Designing a minibinder against FosA

A tryptophan lies on a helix of the bacterial glutathione transferase FosA, beside a leucine and among polar and charged side chains. This patch is part of the site addressed here by a 91-residue minibinder. All structures and binding effects below are computed estimates, which only experiments could confirm.

Target sequence: MITGLNHLNLSVSNIEKSFSFYTQKLNCKPLAKWKRGAYLLAGDLWLCLSLKSNTDSQISSDYTHYAFTVTPEKLKWYRQNIEQLNLNLWQENTSEGDSLYILDPDHHKLELHIGNWQTRLAATKQNPYEDMIFFD

Starting binder: MSEELFAALKKLAAILEKGYGDQVDGLKANIEFAEQGYSEPEEFAETMADTLSFMILEADELEKEGKITKEDKEYLFRVRDAVMRYYRENR

Backbone model:
């Protein structure tokens, strides 16, 4: 039985750029750094960076992404500073809950999101999707 | 990269900790890693300049809140400019 997500590992082309992106732009806590990798905390999530010499530079059409929680105040700040932060967006926010959809230096798809599964479930119970059912 | 610039970066990180809190942890880690010789100098200078420019975006609000002084903010600008100068001269 799974009890949680233990860690997430991202393949990166440049440890310096990615370490700086996650620690400075996303305020992840640094745990360790070496020439071929890093260990960070994104809140309580153990986030690993691993150097890979051949990463795909194309932006995938796949919706697969990783969502991080931010406060409403921080999300507003990111929105106000997109250009100054040199943030690259991969999607406009059109779904329930306030989000900003950004790319990391290797084009991993990230989301900065206000809310959680409880707020989403509450909203969708009021206006369900087609053929949606809920479990207790 | 010169010992004087590393000393300036370390001093800056210590000064900024009061206002920026644990946001300086990544800055300190990068400075230490580069000082040990594990970073390419041009790449370190580029990412450091970007990092300090990013911190400048918050500096006016932190000064208004009394968390950093005007002198601290001026030092941040001076060190960022010194890093930018190093980067241009060593490209």
């Amino acid at each position: 039985m799974i009890t949680g997500l233990n860690h997430l590992n991202l393949s990166v082309s440049n440890i310096e750029k990615s370490f700086s992106f996650y620690t400075q732009k996303l305020n992840c806590k640094p745990l360790a750094k070496w020439k071929r990798g890093a260990y960070l905390l994104a809140g309580d999530l153990w986030l690993c960076l691993s150097l890979k010499s051949n990463t795909d530079s194309q932006i995938s059409s796949d919706y697969t992404h990783y969502a991080f929680t931010v406060t409403p105040e921080k999300l507003k700040w990111y929105r106000q500073n997109i250009e100054q932060l040199n943030l690259n967006l991969w999607q406009e926010n059109t779904s329930e809950g306030d989000s900003l959809y950004i790319l990391d230096p290797d084009h991993h798809k990230l989301e900065l999101h206000i809310g959680n599964w409880q707020t989403r479930l509450a909203a969708t119970k009021q206006n369900p999707y087609e053929d949606m059912i809920f479990f207790d | 990269m010169s010992e004087e610039l590393f000393a300036a970066l370390k001093k800056l990180a210590a000064i900024l900790e009061k206002g920026y809190g644990d946001q300086v942890d990544g800055l300190k880690a990068n400075i230490e890693f580069a000082e040990q010789g594990y970073s390419e100098p041009e790449e370190f200078a580029e990412t450091m300049a970007d990092t300090l420019s990013f911190m400048i975006l918050e500096a006016d609000e932190l000064e208004k809140e009394g968390k950093i002084t005007k002198e601290d903010k001026e030092y941040l600008f001076r060190v960022r400019d010194a890093v930018m100068r190093y980067y241009r001269e060593n490209r």

The binder's second helix lies against target F19, P30 and the stretch from K33 to K35. Its third helix runs from target N14 and E16, past Q24 and K25, to W77 and L85. Each design is made from the parent, meaning the best design so far, and compared with it.

How would you describe the impact of D25Y and T51V on binding? Negative, the prediction says. In the parent, D25 on helix 2 rests against target P30, and T51 on helix 3 against target Q24. Both mutations make these spots more hydrophobic, but the design cannot be placed reliably on the target, so contacts do not explain the loss. The parent stays.

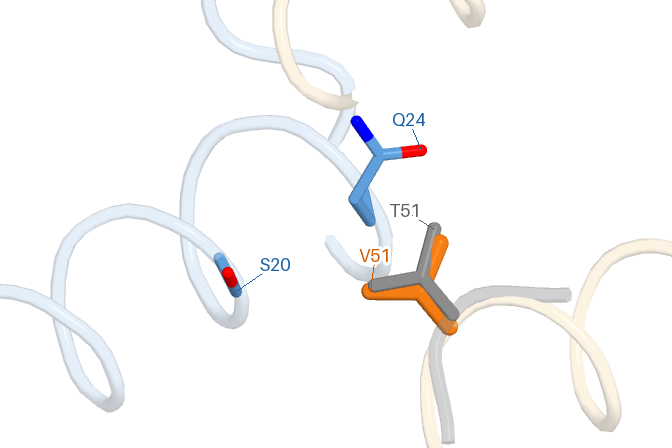
Binder T51V beside target S20 and Q24, with the old side chain gray, the new one orange and the target's residues blue. These views use one predicted model apiece and draw its polar contacts as dashes; the text goes by what most predictions agree on, which may be fewer bonds.

Is the L27I, S39V and E43K design worse at binding than the parent? Yes, it is predicted to be far worse, and its position is uncertain. Binder L27 only grazes target Q24, whereas loop residue S39 hydrogen-bonds to target E16, and E43 to target N14. Valine has no hydroxyl and lysine reverses a charge, so disrupting those polar links is a plausible cause.

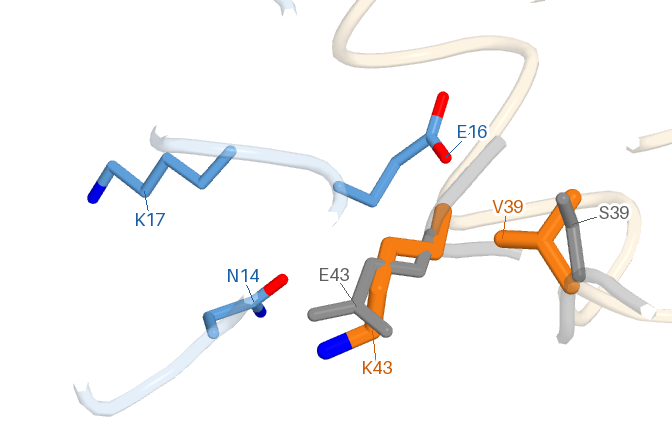
Binder E43K and S39V with target N14, E16 and K17.

How does the design with G26D and N30D compare with the parent in affinity? It falls far short in the prediction, with no dependable binding geometry. Binder G26 sits close to target F19, T23, Q24 and P30, where a side chain may not fit. Binder N30 lies on target F19 and hydrogen-bonds to target S20 and K33; aspartate keeps its shape but cannot donate a hydrogen bond as the amide can.

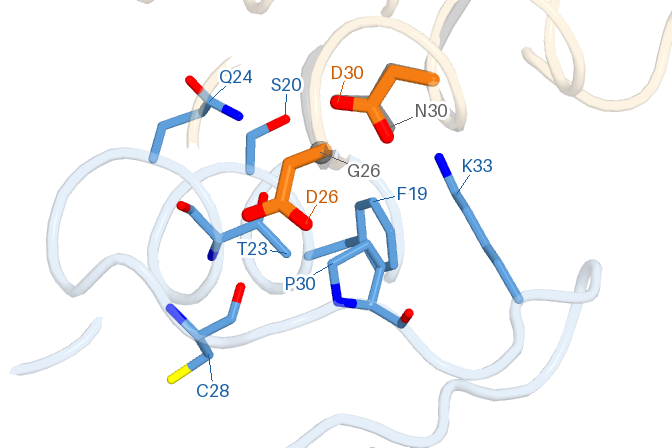
Binder N30D and G26D, overlaid on the parent's pose, with target F19, S20, T23, Q24, C28, P30 and K33.

Would you expect S39A and D50E to loosen the binder's hold? Yes, the modelled hold loosens. Binder A39 gives up the serine's hydrogen bond and just brushes target E16. On helix 3, D50 has a salt bridge with target K25, which the longer E50 hardly contacts here. Keeping a charge does not guarantee keeping its pairing, though either loss could be responsible.

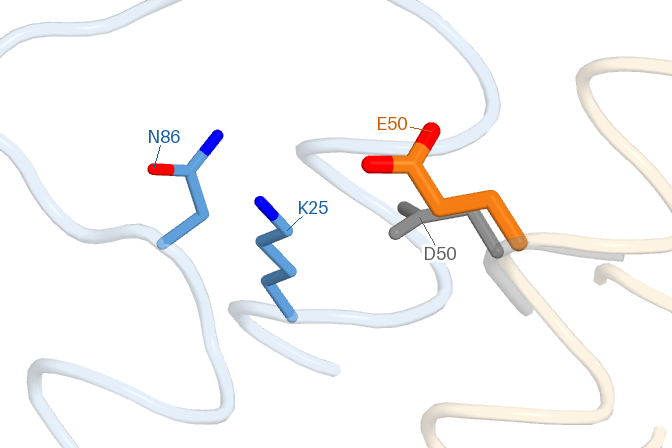
Binder D50E with target K25 and N86.

Before I order T47Y, D50V and L57K, do they hurt binding? Yes, predicted binding suffers badly, and no clear complex emerges. Along the parent's helix 3, T47 meets target E16 and K17, D50 pairs with target K25, and L57 rests on target Q84 and L85. Added bulk, a missing acid and a charge beside a leucine could each contribute.

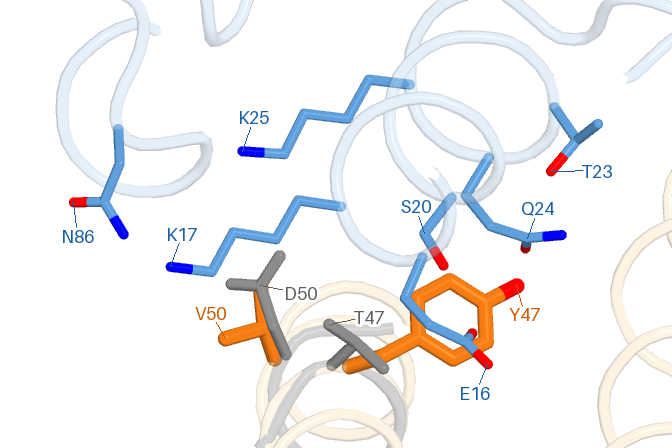
Binder T47Y and D50V, overlaid on the parent's pose, with target E16, K17, S20, T23, Q24, K25 and N86.

What impact do F33W and T47R have on binding? A negative one, as computed. Binder W33 keeps the phenylalanine's contacts with target K33 and W34, loses K35 and hydrogen-bonds to E16. Binder R47 leaves target K17, forming a salt bridge with E16 and a hydrogen bond to S20. Meanwhile, binder N30 loses its hydrogen bonds to target S20 and K33, and binder E43 its bond to target N14. The larger side chains seem to displace more than they add.

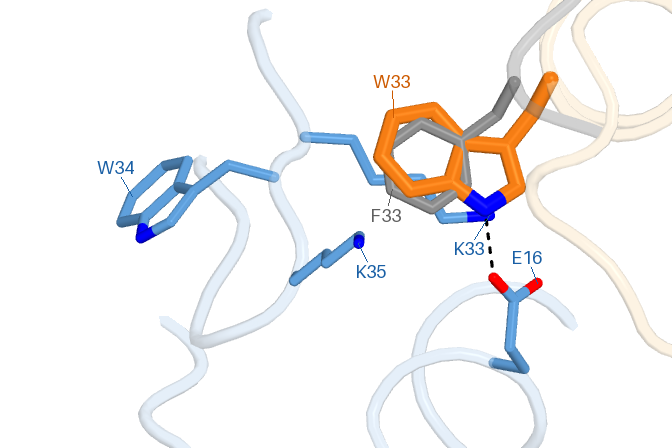
Binder F33W with target E16, K33, W34 and K35.

Does the design with T51S and L57I bind worse than the parent? No, it is predicted to bind better. Binder S51 touches target Q24 as the threonine does. Binder I57 retains the leucine's contacts with target Q84 and L85 and also reaches W77 and N81. Isoleucine branches nearer the backbone, which may suit this patch, although the serine could share the credit. This design becomes the parent.

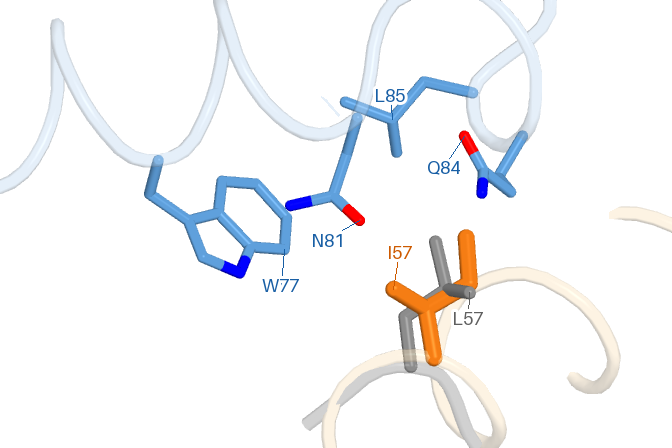
Binder L57I with target W77, N81, Q84 and L85.

Where does the A29E, E46D and F54Y design stand against the parent in affinity? Far below it in the prediction, without a trustworthy placement. In the parent, A29 sits against target F19, E46 skims target K17, and F54 lies among target Q24, K25, W77 and L85. A carboxylate beside the F19 ring, or an extra hydroxyl at binder position 54, may be hard to accommodate.

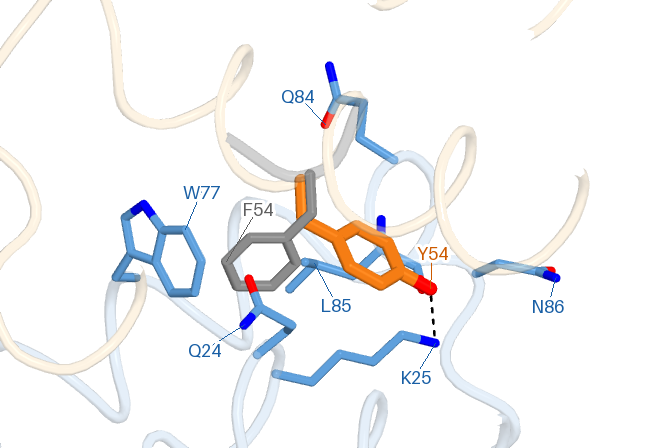
Binder F54Y with target Q24, K25, W77, Q84, L85 and N86.

Are T47V and E58Y likely to loosen the hold on FosA? No, they tighten it in the model. Binder V47 keeps the similarly shaped threonine's contacts with target E16 and K17. Binder Y58 stays against target W77, now offering it an aromatic ring, and hydrogen-bonds to target K74. Elsewhere, binder D22 bonds to target N27, binder A29 reaches target P30, and binder S51 replaces N30 as the partner of target S20, while binder D50 loses its salt bridge. No single cause can be picked out, and both mutations carry forward.

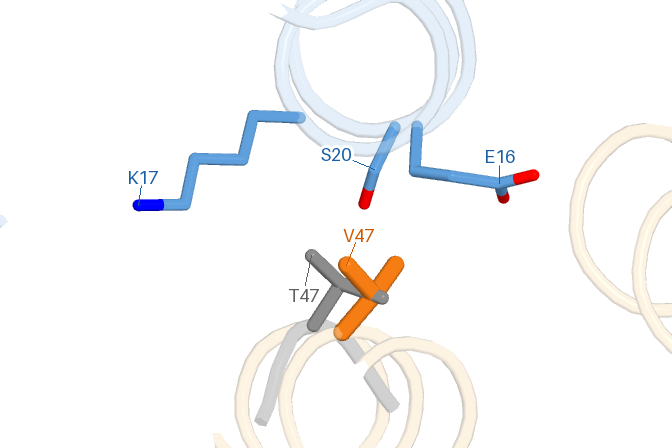
Binder T47V with target E16, K17 and S20.

Before A29L, F54Y and I57L go on the order sheet, do they harm binding? Yes, severely by this estimate, leaving the binding geometry unresolved. Leucine may crowd the spot where binder A29 meets target F19 and P30, and I57L undoes the isoleucine beside target N81, Q84 and L85. F54Y again alters the ring next to target K25 and W77, but its own effect is not isolated.

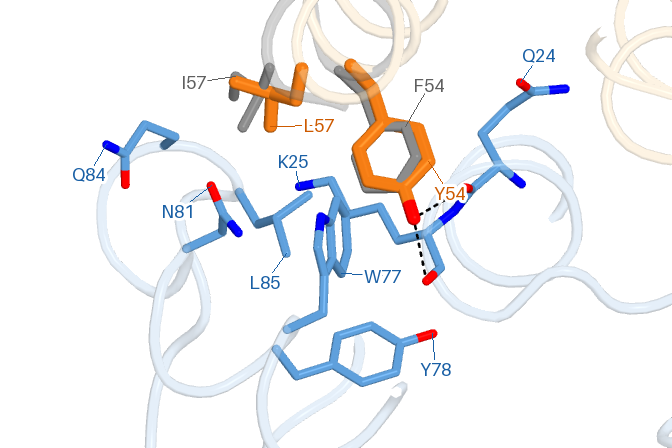
Binder F54Y and I57L with target Q24, K25, W77, Y78, N81, Q84 and L85.

How would you describe the effect of E46Y and E65N? Strongly negative for predicted binding. Binder Y46 leans on target K17, which the glutamate only skims, and binder position 65 has no lasting target contact either way. Binder F33 gains contact with target E16, while binder Q23 loses target N27. These small shifts do not explain so large a drop, though removing acids near a lysine-rich site might matter.

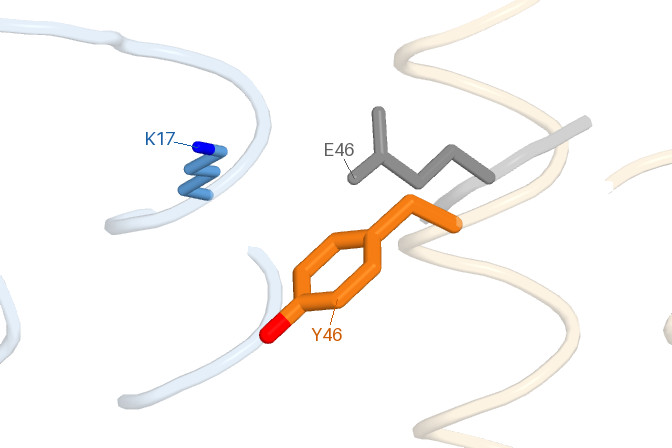
Binder E46Y with target K17.

Is the F6L, D50E and F54D design a weaker binder than the parent? No, it is computed to be stronger. Binder D54 gives up the ring's contacts with target Q24 and W77, keeps L85 and forms a salt bridge with K25. Binder E50 pairs with that same lysine, where the parent's D50 has no stable contact. Binder N30 takes target S20 back from S51, and binder I57 regains target W77. Position 6, on helix 1, stays off the interface.

Since D50E belongs to a losing design when paired with S39A, its value may depend on its surroundings, perhaps on room freed at position 54. All three mutations enter the parent.

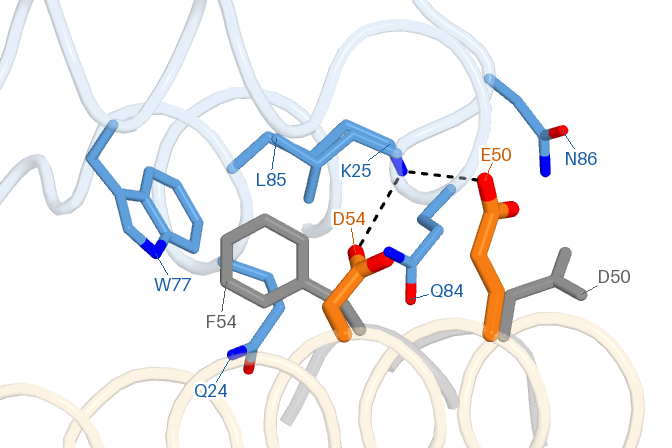
Binder F54D and D50E with target Q24, K25, W77, Q84, L85 and N86.

How does affinity with P41A, D54F and I57L compare with the parent's? It is predicted to fall far short. Binder F54 touches target K25 and L85 but cannot form the salt bridge. Binder L57 keeps target Q84 while losing W77, N81 and L85, and target S20 switches from binder N30 to S51. Binder position 41 makes no persistent contact. The result is consistent with D54 and I57 being useful, without separating them or clearing P41A.

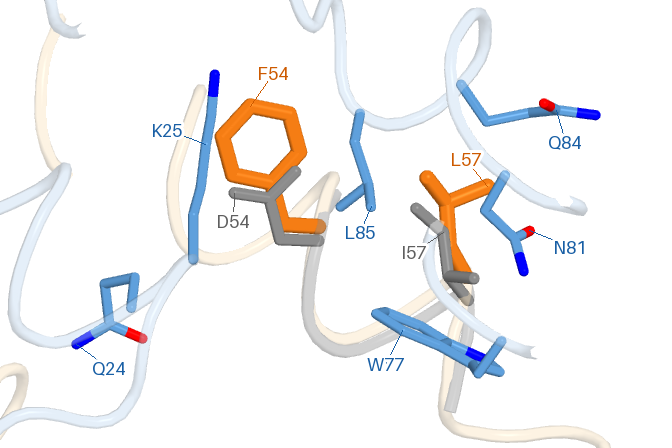
Binder D54F and I57L with target Q24, K25, W77, N81, Q84 and L85.

Would you expect F33L and E43M to weaken the grip? Yes, greatly, and the model no longer settles on a reliable complex. The ring of binder F33 spans target E16, K33, W34 and K35, a surface leucine probably covers less well. Methionine removes the carboxylate with which binder E43 can hydrogen-bond to target N14.

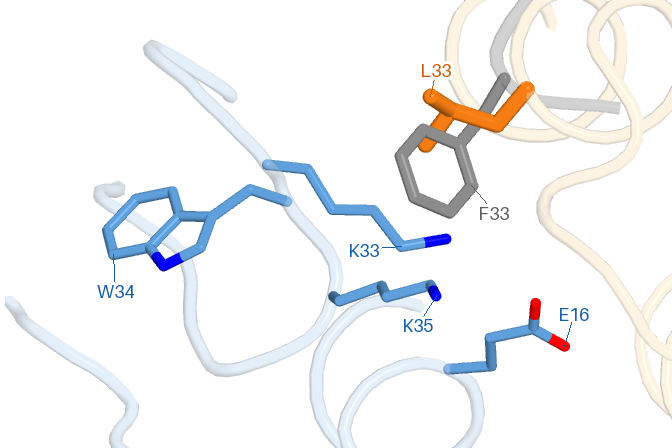
Binder F33L with target E16, K33, W34 and K35.

If I order G26E, E50K and E61Q, will binding suffer? Yes, it is expected to suffer heavily, and the new contacts cannot be trusted. G26E adds a long acid where glycine just clears target F19, T23 and P30. E50K puts a positive charge opposite target K25, probably turning attraction into repulsion. Binder E61 only grazes target W77, making it a less obvious suspect.

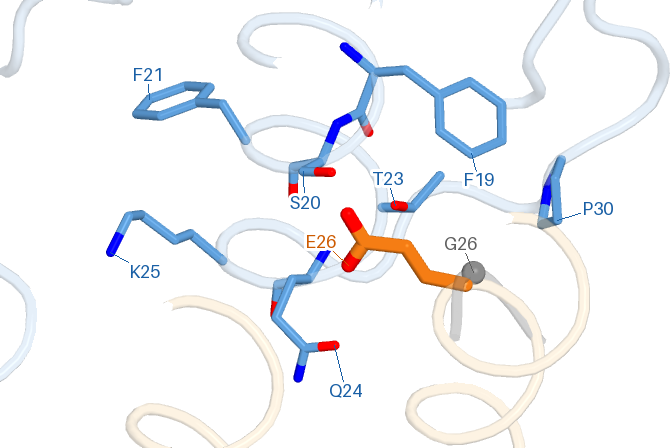
Binder G26E, overlaid on the parent's pose, with target F19, S20, F21, T23, Q24, K25 and P30.

What do G26F and N30F do to binding? Their predicted impact is sharply negative, with no well-defined fit. Rings might seem natural partners for target F19, but phenylalanine cannot supply binder N30's hydrogen bonds to target S20 and K33. Acidic and aromatic replacements of binder G26 both accompany large losses, which suggests a lack of space, although none is tested alone.

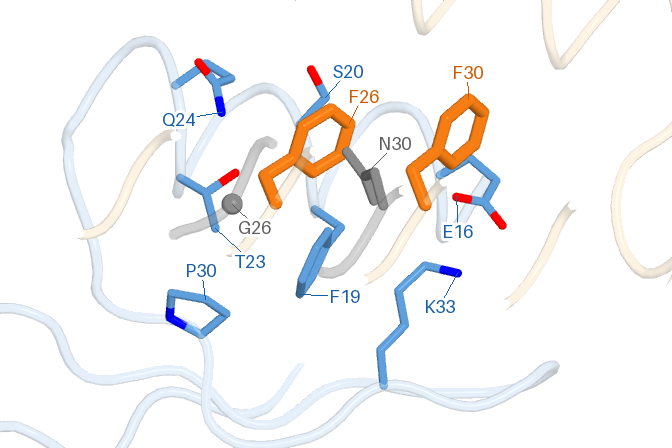
Binder G26F and N30F with target E16, F19, S20, T23, Q24, P30 and K33.

The best design overall carries F6L, T47V, D50E, T51S, F54D, L57I and E58Y. It is predicted to bind far better than the starting binder, and its interface is modelled with confidence.

Final sequence: MSEELLAALKKLAAILEKGYGDQVDGLKANIEFAEQGYSEPEEFAEVMAESLSDMIIYADELEKEGKITKEDKEYLFRVRDAVMRYYRENR

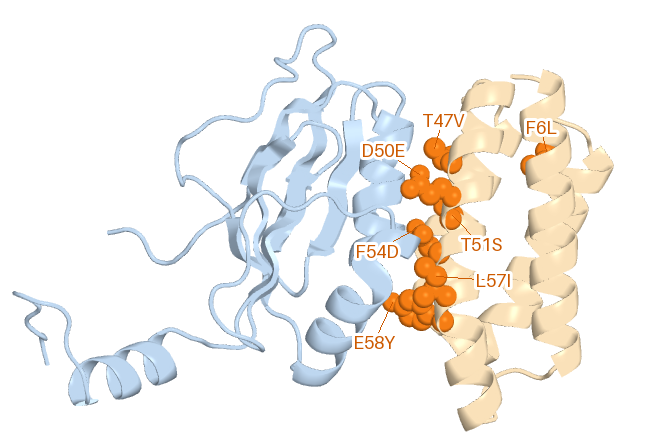
The whole final complex, with the target pale blue, the binder pale orange and side chains that differ from the start as orange spheres.

What does FosA want from a binder? On helix 3, the predictions favor the acids E50 and D54 around target K25, the branched I57 against target W77, N81, Q84 and L85, and the aromatic Y58 beside W77. They also favor compact side chains at binder positions 47 and 51, and a glutamate at 43 to hydrogen-bond with target N14. On helix 2, they favor keeping G26 and A29 small near target F19 and P30, the amide of N30 for target S20 and K33, and the ring of F33 across target K33 to K35.

Because the mutations come in groups, these preferences are inferences. The predictions lean against bulk at binder positions 26, 29 and 47, resizing the side chain at 33, tyrosine at 54, and trading the acids at 43, 46 and 50 for hydrophobic or positive residues. They favor new contacts that leave most of the existing polar network in place.